# Fitting a minibinder to a BTB domain protein

A tyrosine sits at the end of a short helix in our target, a BTB domain-containing protein from Caenorhabditis nigoni. Around it lie a methionine, a histidine and a stretch of mostly nonpolar surface. The binder is a three-helix protein of 70 residues. Every structure and binding effect here comes from prediction, not measurement.

Target: MLYGESAIDDSTVEGILHIGDMYATPMVVRKCEEFLLEKSKKSAKKLLEMVARYNLENLKQKCMSEIKTVADIQAVLPSNVEDLDHQILAELFKKSISLH

Starting binder: SSLEKRREKSFPKLFKKLEDYVKDGQIKKFKKEMKYIRDFIKLLDENDEEDKKIKKQFEKLVNKFKKYLQ

Modelled complex:
């Protein structure tokens, strides 16, 4: 059983995920993703940035399921679209077409 | 690939990099990484021998550079 799960909160999760991803501790990465799915107050834009950086497939699916309007798509776009991960951009494009 | 990245990055290499940050004067980077490791270590298993080694290595680094970690 992992000790100190309460240590994961919105202020610590990115640092913990950084170390866990970098040094091959998949249980820690999974715990961070569970927090992000269930308890995080981070914006959808921030969550999608973390999805791309750490390949968080379950979090990606949740974030995409919550994008229902053009305004939702606009809210997650970065100022420079070139900064957006290609897979996420493709999924947002598909959603924009289906909303038309 | 992420597998190749993991093989090249281990905790002994991370701790060596942190020592190099101090030697090179990159104290902000050192502090940032030490904070991340401190939070990460709270999730480690006290009964796992590899996790114990990681905690020991971290504590040695804290003691060695304590003046930078106020």
């Amino acid at each position: 059983m992992l000790y100190g799960e309460s240590a994961i909160d919105d202020s610590t999760v990115e640092g913990i995920l950084h170390i866990g991803d970098m040094y091959a501790t998949p249980m820690v990465v999974r715990k961070c993703e569970e927090f992000l799915l269930e308890k995080s107050k981070k914006s959808a834009k921030k969550l999608l940035e973390m999805v791309a950086r750490y390949n968080l497939e379950n979090l990606k699916q949740k974030c995409m399921s919550e994008i229902k309007t053009v305004a939702d798509i606009q809210a997650v776009l970065p100022s420079n679209v070139e900064d957006l991960d290609h897979q996420i951009l493709a999924e947002l494009f598909k959603k924009s077409i289906s909303l038309h | 690939s992420s597998l190749e990245k993991r093989r090249e990055k281990s905790f002994p290499k991370l701790f060596k990099k942190l020592e190099d940050y101090v030697k090179d004067g990159q104290i902000k980077k050192f502090k940032k990484e030490m904070k991340y490791i401190r939070d990460f270590i709270k999730l480690l298993d006290e009964n796992d021998e590899e996790d114990k080694k990681i905690k020991k290595q971290f504590e040695k680094l804290v003691n060695k550079f304590k003046k930078y970690l106020q």

At the start, the binder's helix 1 rests against the target's M22 and that tyrosine, Y23, while helix 2 lies across the target's I16, I19 and their neighbors. Each trial edits the binder, starting from the best design so far, and is compared with that design.

## Helix 1 beside the tyrosine

Q: The binder's K9 packs on target M22 and Y23. Does K9R increase, decrease or leave unchanged the predicted binding?

A: It increases it, and K9R is carried forward. Yet R9 has no steady target contact. The binder shifts so that its R6 and R7 hydrogen-bond to the backbone of target D21 and A24, respectively, while it loses contacts with target H18 and one with I19. The gain probably comes from this new seating.

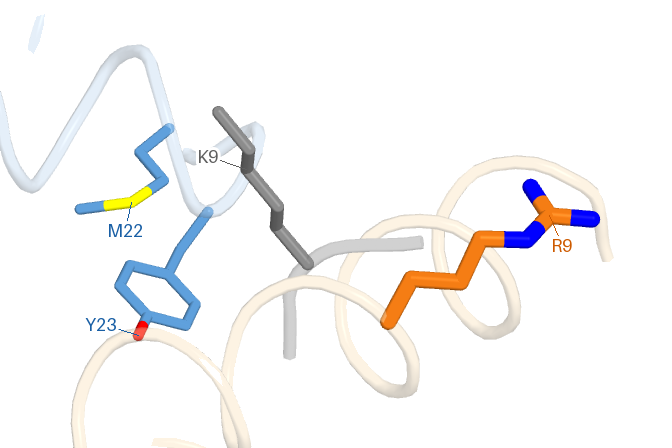
K9R beside target M22 and Y23, with the old side chain gray, the new one orange and target residues blue, as in all the close-ups. The close-ups each come from a single predicted structure, whose polar contacts are dashed; the text goes by what most predictions agree on, which may be fewer bonds.

## Helix 2 on the nonpolar surface

Q: Binder F40 packs on target I19, G20, T25 and V28. Binder L43 touches target G4, I8, I16, V28 and K31, with a backbone hydrogen bond to K31. Should F40L with L43I be avoided?

A: Yes, predicted binding drops sharply, and the complex can no longer be modelled with confidence. Both replacements are hydrophobic, which suggests that size or shape matters, but this trial cannot separate them.

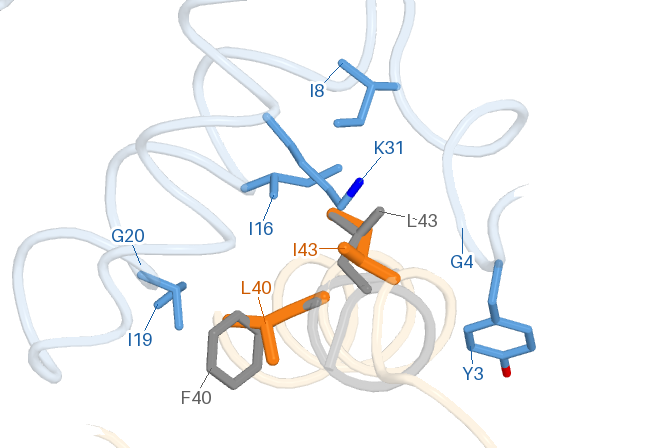
F40L and L43I with target Y3, G4, I8, I16, I19, G20 and K31.

Q: Is F40H, at the same binder position over target I19, G20, T25 and V28, expected to increase affinity?

A: No, a large decrease is expected, with no reliable placement of the binder. Histidine keeps a flat ring but is smaller and more polar, likely a poor match for this greasy surface.

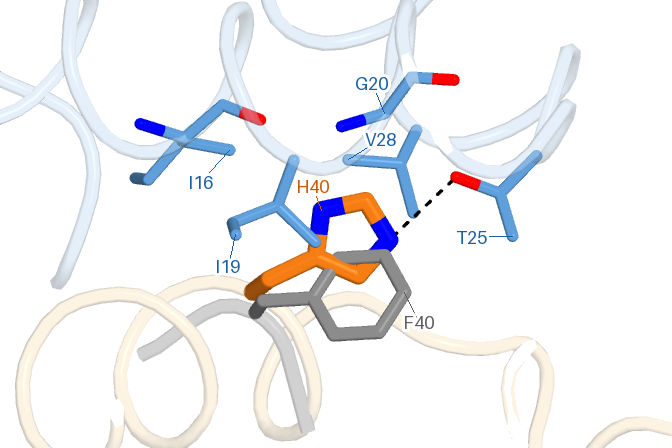
F40H with target I16, I19, G20, T25 and V28.

Q: How does F40L alone, replacing the ring that covers those same target residues, affect predicted binding?

A: Binding is predicted to fall steeply, and the pose is again uncertain. This edit is therefore enough to cause a loss like the one seen with L43I alongside it. Target G20 has no side chain, and filling the hollow above it may take a ring that is both broad and nonpolar.

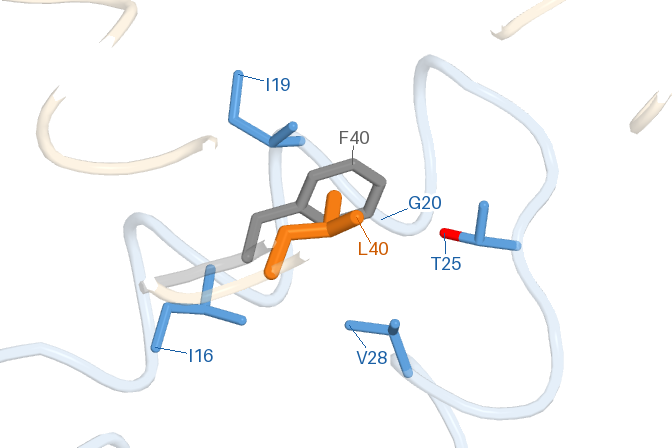
F40L with target I16, I19, G20, T25 and V28.

Q: Binder L14 currently has no steady target contact, while L43 lies against target I8, I16, V28 and their neighbors. Should L14I with L43K be avoided?

A: Yes, the predicted loss is large, and no trustworthy pose emerges. Lysine's charge among nonpolar residues is the likelier cause, though neither edit is tested alone.

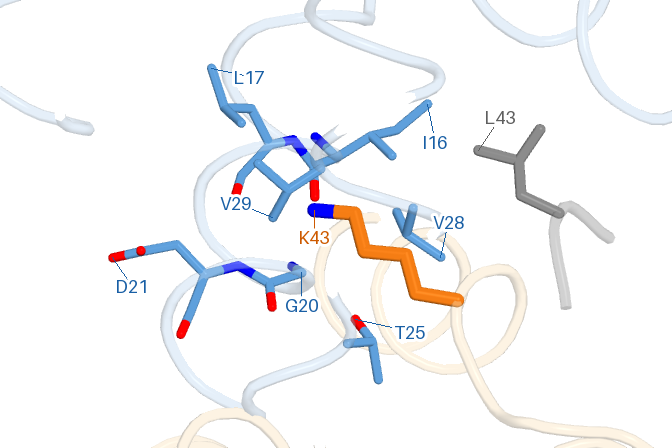
L43K laid onto the earlier design's pose, with target I16, L17, G20, D21, T25, V28 and V29.

## Around the end of the target helix

Q: Binder S10 packs on target M22 and Y23 and hydrogen-bonds to the M22 backbone. Binder Q57, in helix 3, has no steady contact. Is S10A with Q57H expected to increase affinity?

A: Yes, an increase is expected, and both edits are kept. A10 preserves the packing without the hydrogen bond, and H57 forms a hydrogen bond to target Y23. Alanine's liking for helices and the new contact could each help, so the credit stays shared.

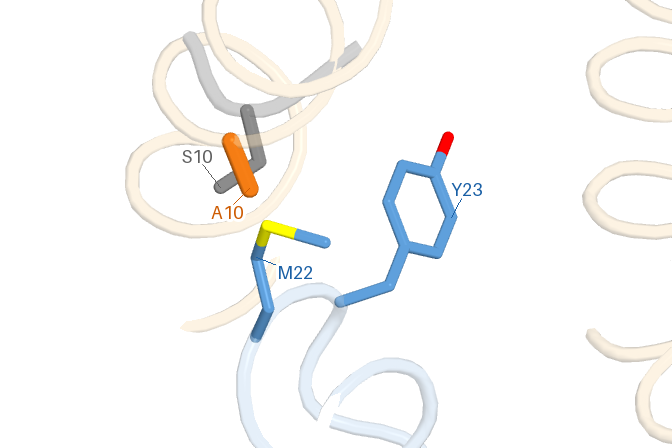
S10A with target M22 and Y23.

Q: Binder R7 packs on target Y23 and hydrogen-bonds to the backbone of Y23 and A24. What does R7P do to predicted binding?

A: It lowers it greatly. P7 only grazes target Y23, and binder R6 loses its hold on target D21 and A24. New contacts from binder A10 and L14 to Y23 do not compensate. Proline cannot donate arginine's hydrogen bonds, and it probably distorts helix 1 too.

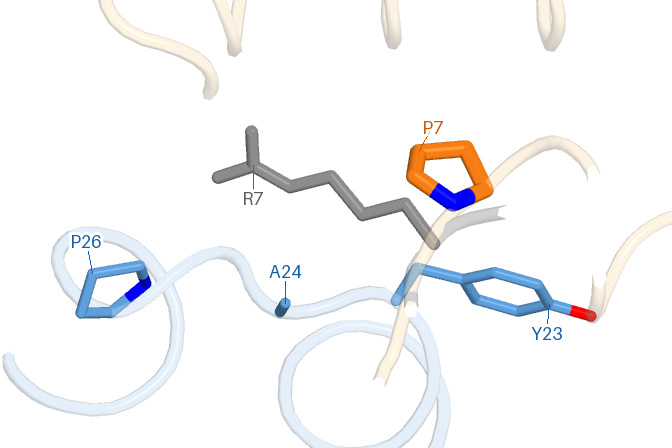
R7P with target Y23, A24 and P26.

Q: Binder L3 brushes target A24, and binder E33 just reaches target I19. Should L3R with E33P be avoided?

A: Yes, modelled binding is far weaker. R3 packs on target A24 and P26, and P33 still skims I19, but binder R6 loses its salt bridge to target D21. The contacts hardly explain so large a drop. Proline may strain helix 2, although the edits are not separated.

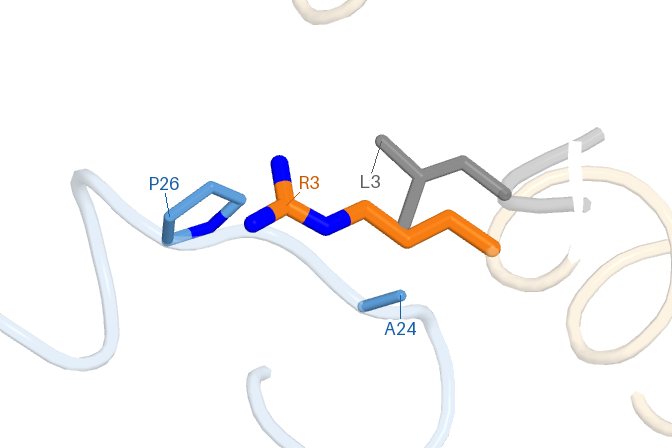
L3R with target A24 and P26.

Q: Binder R6 makes a salt bridge and a hydrogen bond to target D21, the latter to its backbone, and packs on A24. Is R6H expected to increase affinity?

A: No, little change is expected, and R6 stays. H6 hydrogen-bonds to the backbone of target M22 instead, while binder I54 and H57 lose contacts with Y23. The salt bridge appears dispensable, perhaps because solvent already screens those charges.

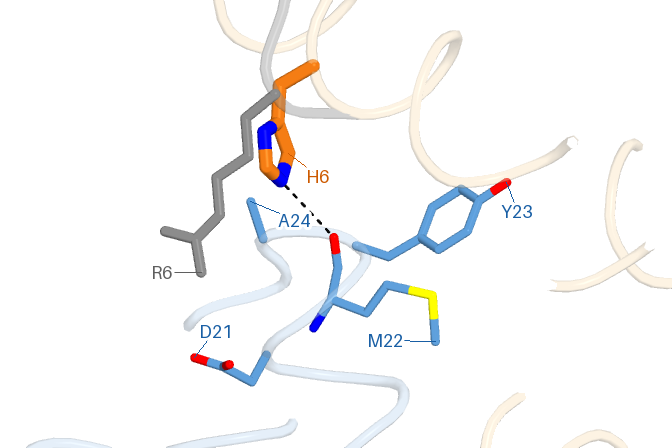
R6H with target D21, M22, Y23 and A24.

## The flanks of I19 and Y23

Q: Binder I37 packs on target I19. Does I37V raise, lower or preserve predicted binding?

A: It roughly preserves it, and I37 stays. The shorter valine scarcely reaches target I19, and binder L14 loses touch with M22. Close packing from position 37 seems to be optional.

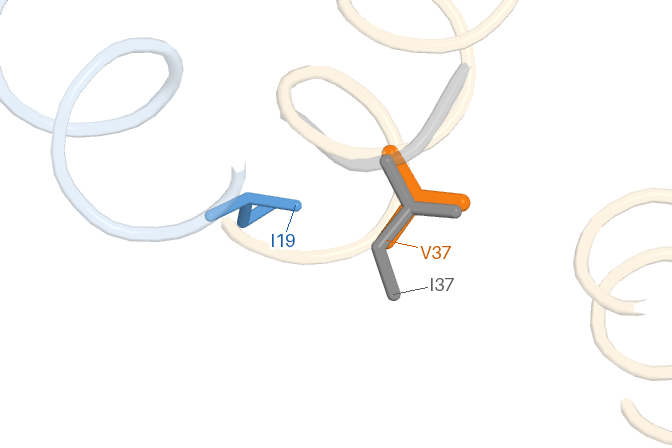
I37V with target I19.

Q: Binder Y36 packs on target T12 and G15. Should Y36D be avoided?

A: No, it boosts predicted binding and joins the best design so far. D36 sits against target G15 and I19. Binder E33 regains a hydrogen bond to target H18 and binder L3 reaches P26, while binder R6 lets go of D21. A smaller side chain may let helix 2 settle more comfortably, and nothing in the contacts points to a role for the charge.

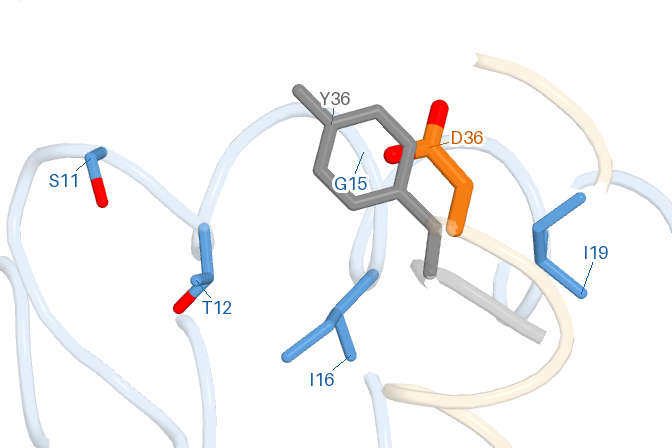
Y36D with target S11, T12, G15, I16 and I19.

Q: Binder F11 packs on target Y23. Is F11K expected to increase affinity?

A: Yes, a gain is expected, and K11 is carried forward. It still packs on target Y23, and binder H57 now packs there too. Lysine's flexible carbon chain can lie along a ring with its charge in water, and it may leave more room for helix 3.

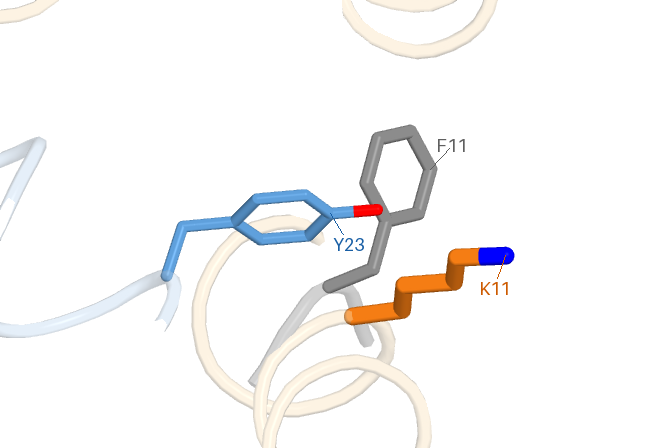
F11K with target Y23.

## The edges of the interface and the binder's interior

Q: Binder E33 hydrogen-bonds to target H18, and binder D39 packs on target I16. How does predicted binding respond to E33Y with D39Y?

A: It stays about the same, and neither edit is kept. Y33 hydrogen-bonds to and packs on target H18, and Y39 spreads over A7, T12 and I16. However, binder K17 loses its bond to H18, and binder D36 leaves I19. The gains and losses may cancel.

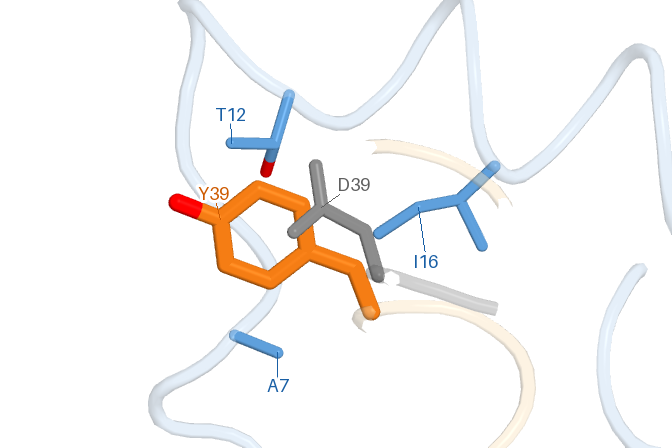
D39Y with target A7, T12 and I16.

Q: Binder L61, in helix 3, has no steady contact with the target. Should L61I be avoided?

A: Not necessarily. It is predicted to be neutral, and L61 stays. I61 makes no steady contact either, though binder K17 loses its bond to target H18. A conservative swap away from the target plausibly disturbs little.

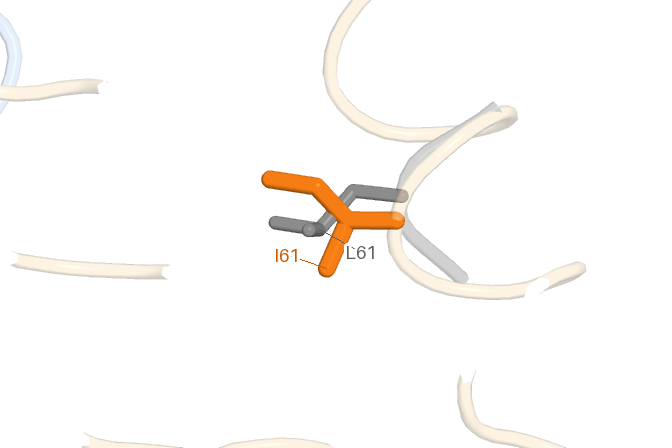
L61I, with no target residue close enough to be drawn.

Q: Binder L14 now packs on target M22, while binder K67 has no steady contact. Is L14I with K67P expected to increase affinity?

A: No, essentially no change is expected, and both are left out. I14 touches target M22 and Y23, while binder E33 and D36 lose contacts with H18 and I19. P67 stays off the target, near the chain's end, where proline probably does little harm. Tolerance of L14I here adds to the suspicion that L43K caused the earlier loss.

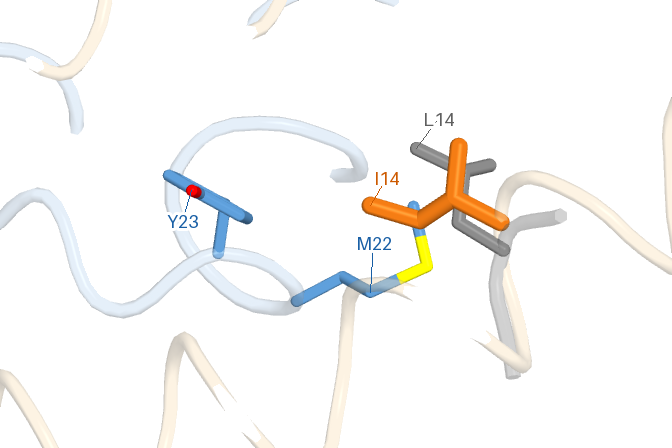
L14I with target M22 and Y23.

## Against M22, Y23 and I19

Q: Binder A10 packs on target M22, and binder K11 on target Y23. What is the predicted effect of A10F with K11W?

A: Binding decreases greatly in the model. F10 touches target M22 and Y23, and W11 touches Y23, but binder L3, R7 and L14 lose their packing on target P26, A24 and M22, respectively. Together, the bulky rings may prop helix 1 away from the surface.

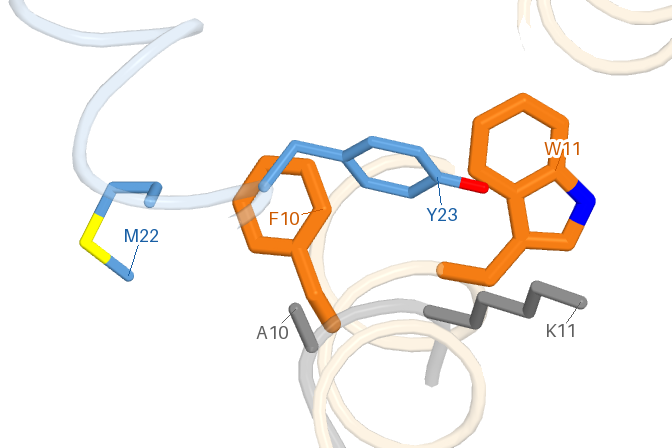
A10F and K11W with target M22 and Y23.

Q: Binder I37 still rests on target I19. Should I37L be avoided?

A: Yes, predicted binding drops. L37 keeps that contact and binder L14 gains one with target Y23, but helix 3 suffers: binder I54 and H57 stop packing on Y23, and F58 on I19. Since valine was tolerated in an earlier design, this position may prefer a side chain that branches next to the backbone, as isoleucine and valine do.

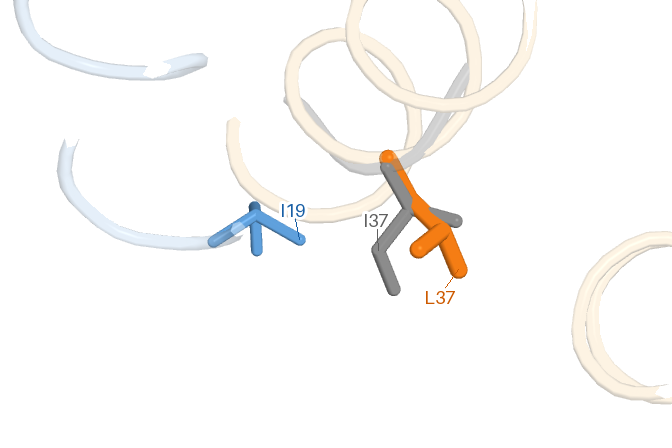
I37L with target I19.

## The whole interface

The best design overall carries K9R, S10A, F11K, Y36D and Q57H. It is predicted to bind far better than the starting design, with a confidently modelled interface.

Final binder: SSLEKRRERAKPKLFKKLEDYVKDGQIKKFKKEMKDIRDFIKLLDENDEEDKKIKKHFEKLVNKFKKYLQ

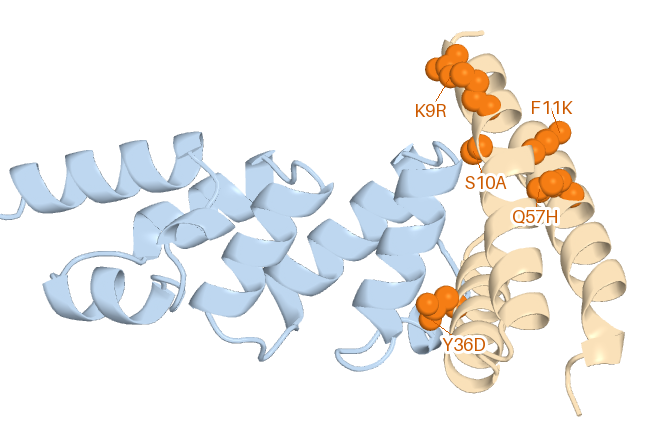
The final complex, with the target pale blue, the binder pale orange and side chains that differ from the start as orange spheres.

## What this target wants

The predictions favor a nonpolar anchor on helix 2: phenylalanine at binder position 40, over target I19, G20, T25 and V28. Leucine at 43 covers target I8 and I16 and is worth keeping, though it is only ever changed alongside another edit. Nearby, they favor a small residue such as aspartate at 36, and isoleucine or valine at 37.

Around target M22 and Y23, they favor binder R7 to hydrogen-bond with the backbone, a small residue at 10 and a flexible lysine at 11, with I54, H57 and F58 closing in from helix 3. Arginine at 9 seems to help indirectly, while positions 6, 14, 33 and 39 show some latitude.

They disfavor leucine or histidine at 40, leucine at 37, proline at 7 and paired large aromatics at 10 and 11. Lysine at 43 and proline at 33 are also suspect, though neither is tested alone.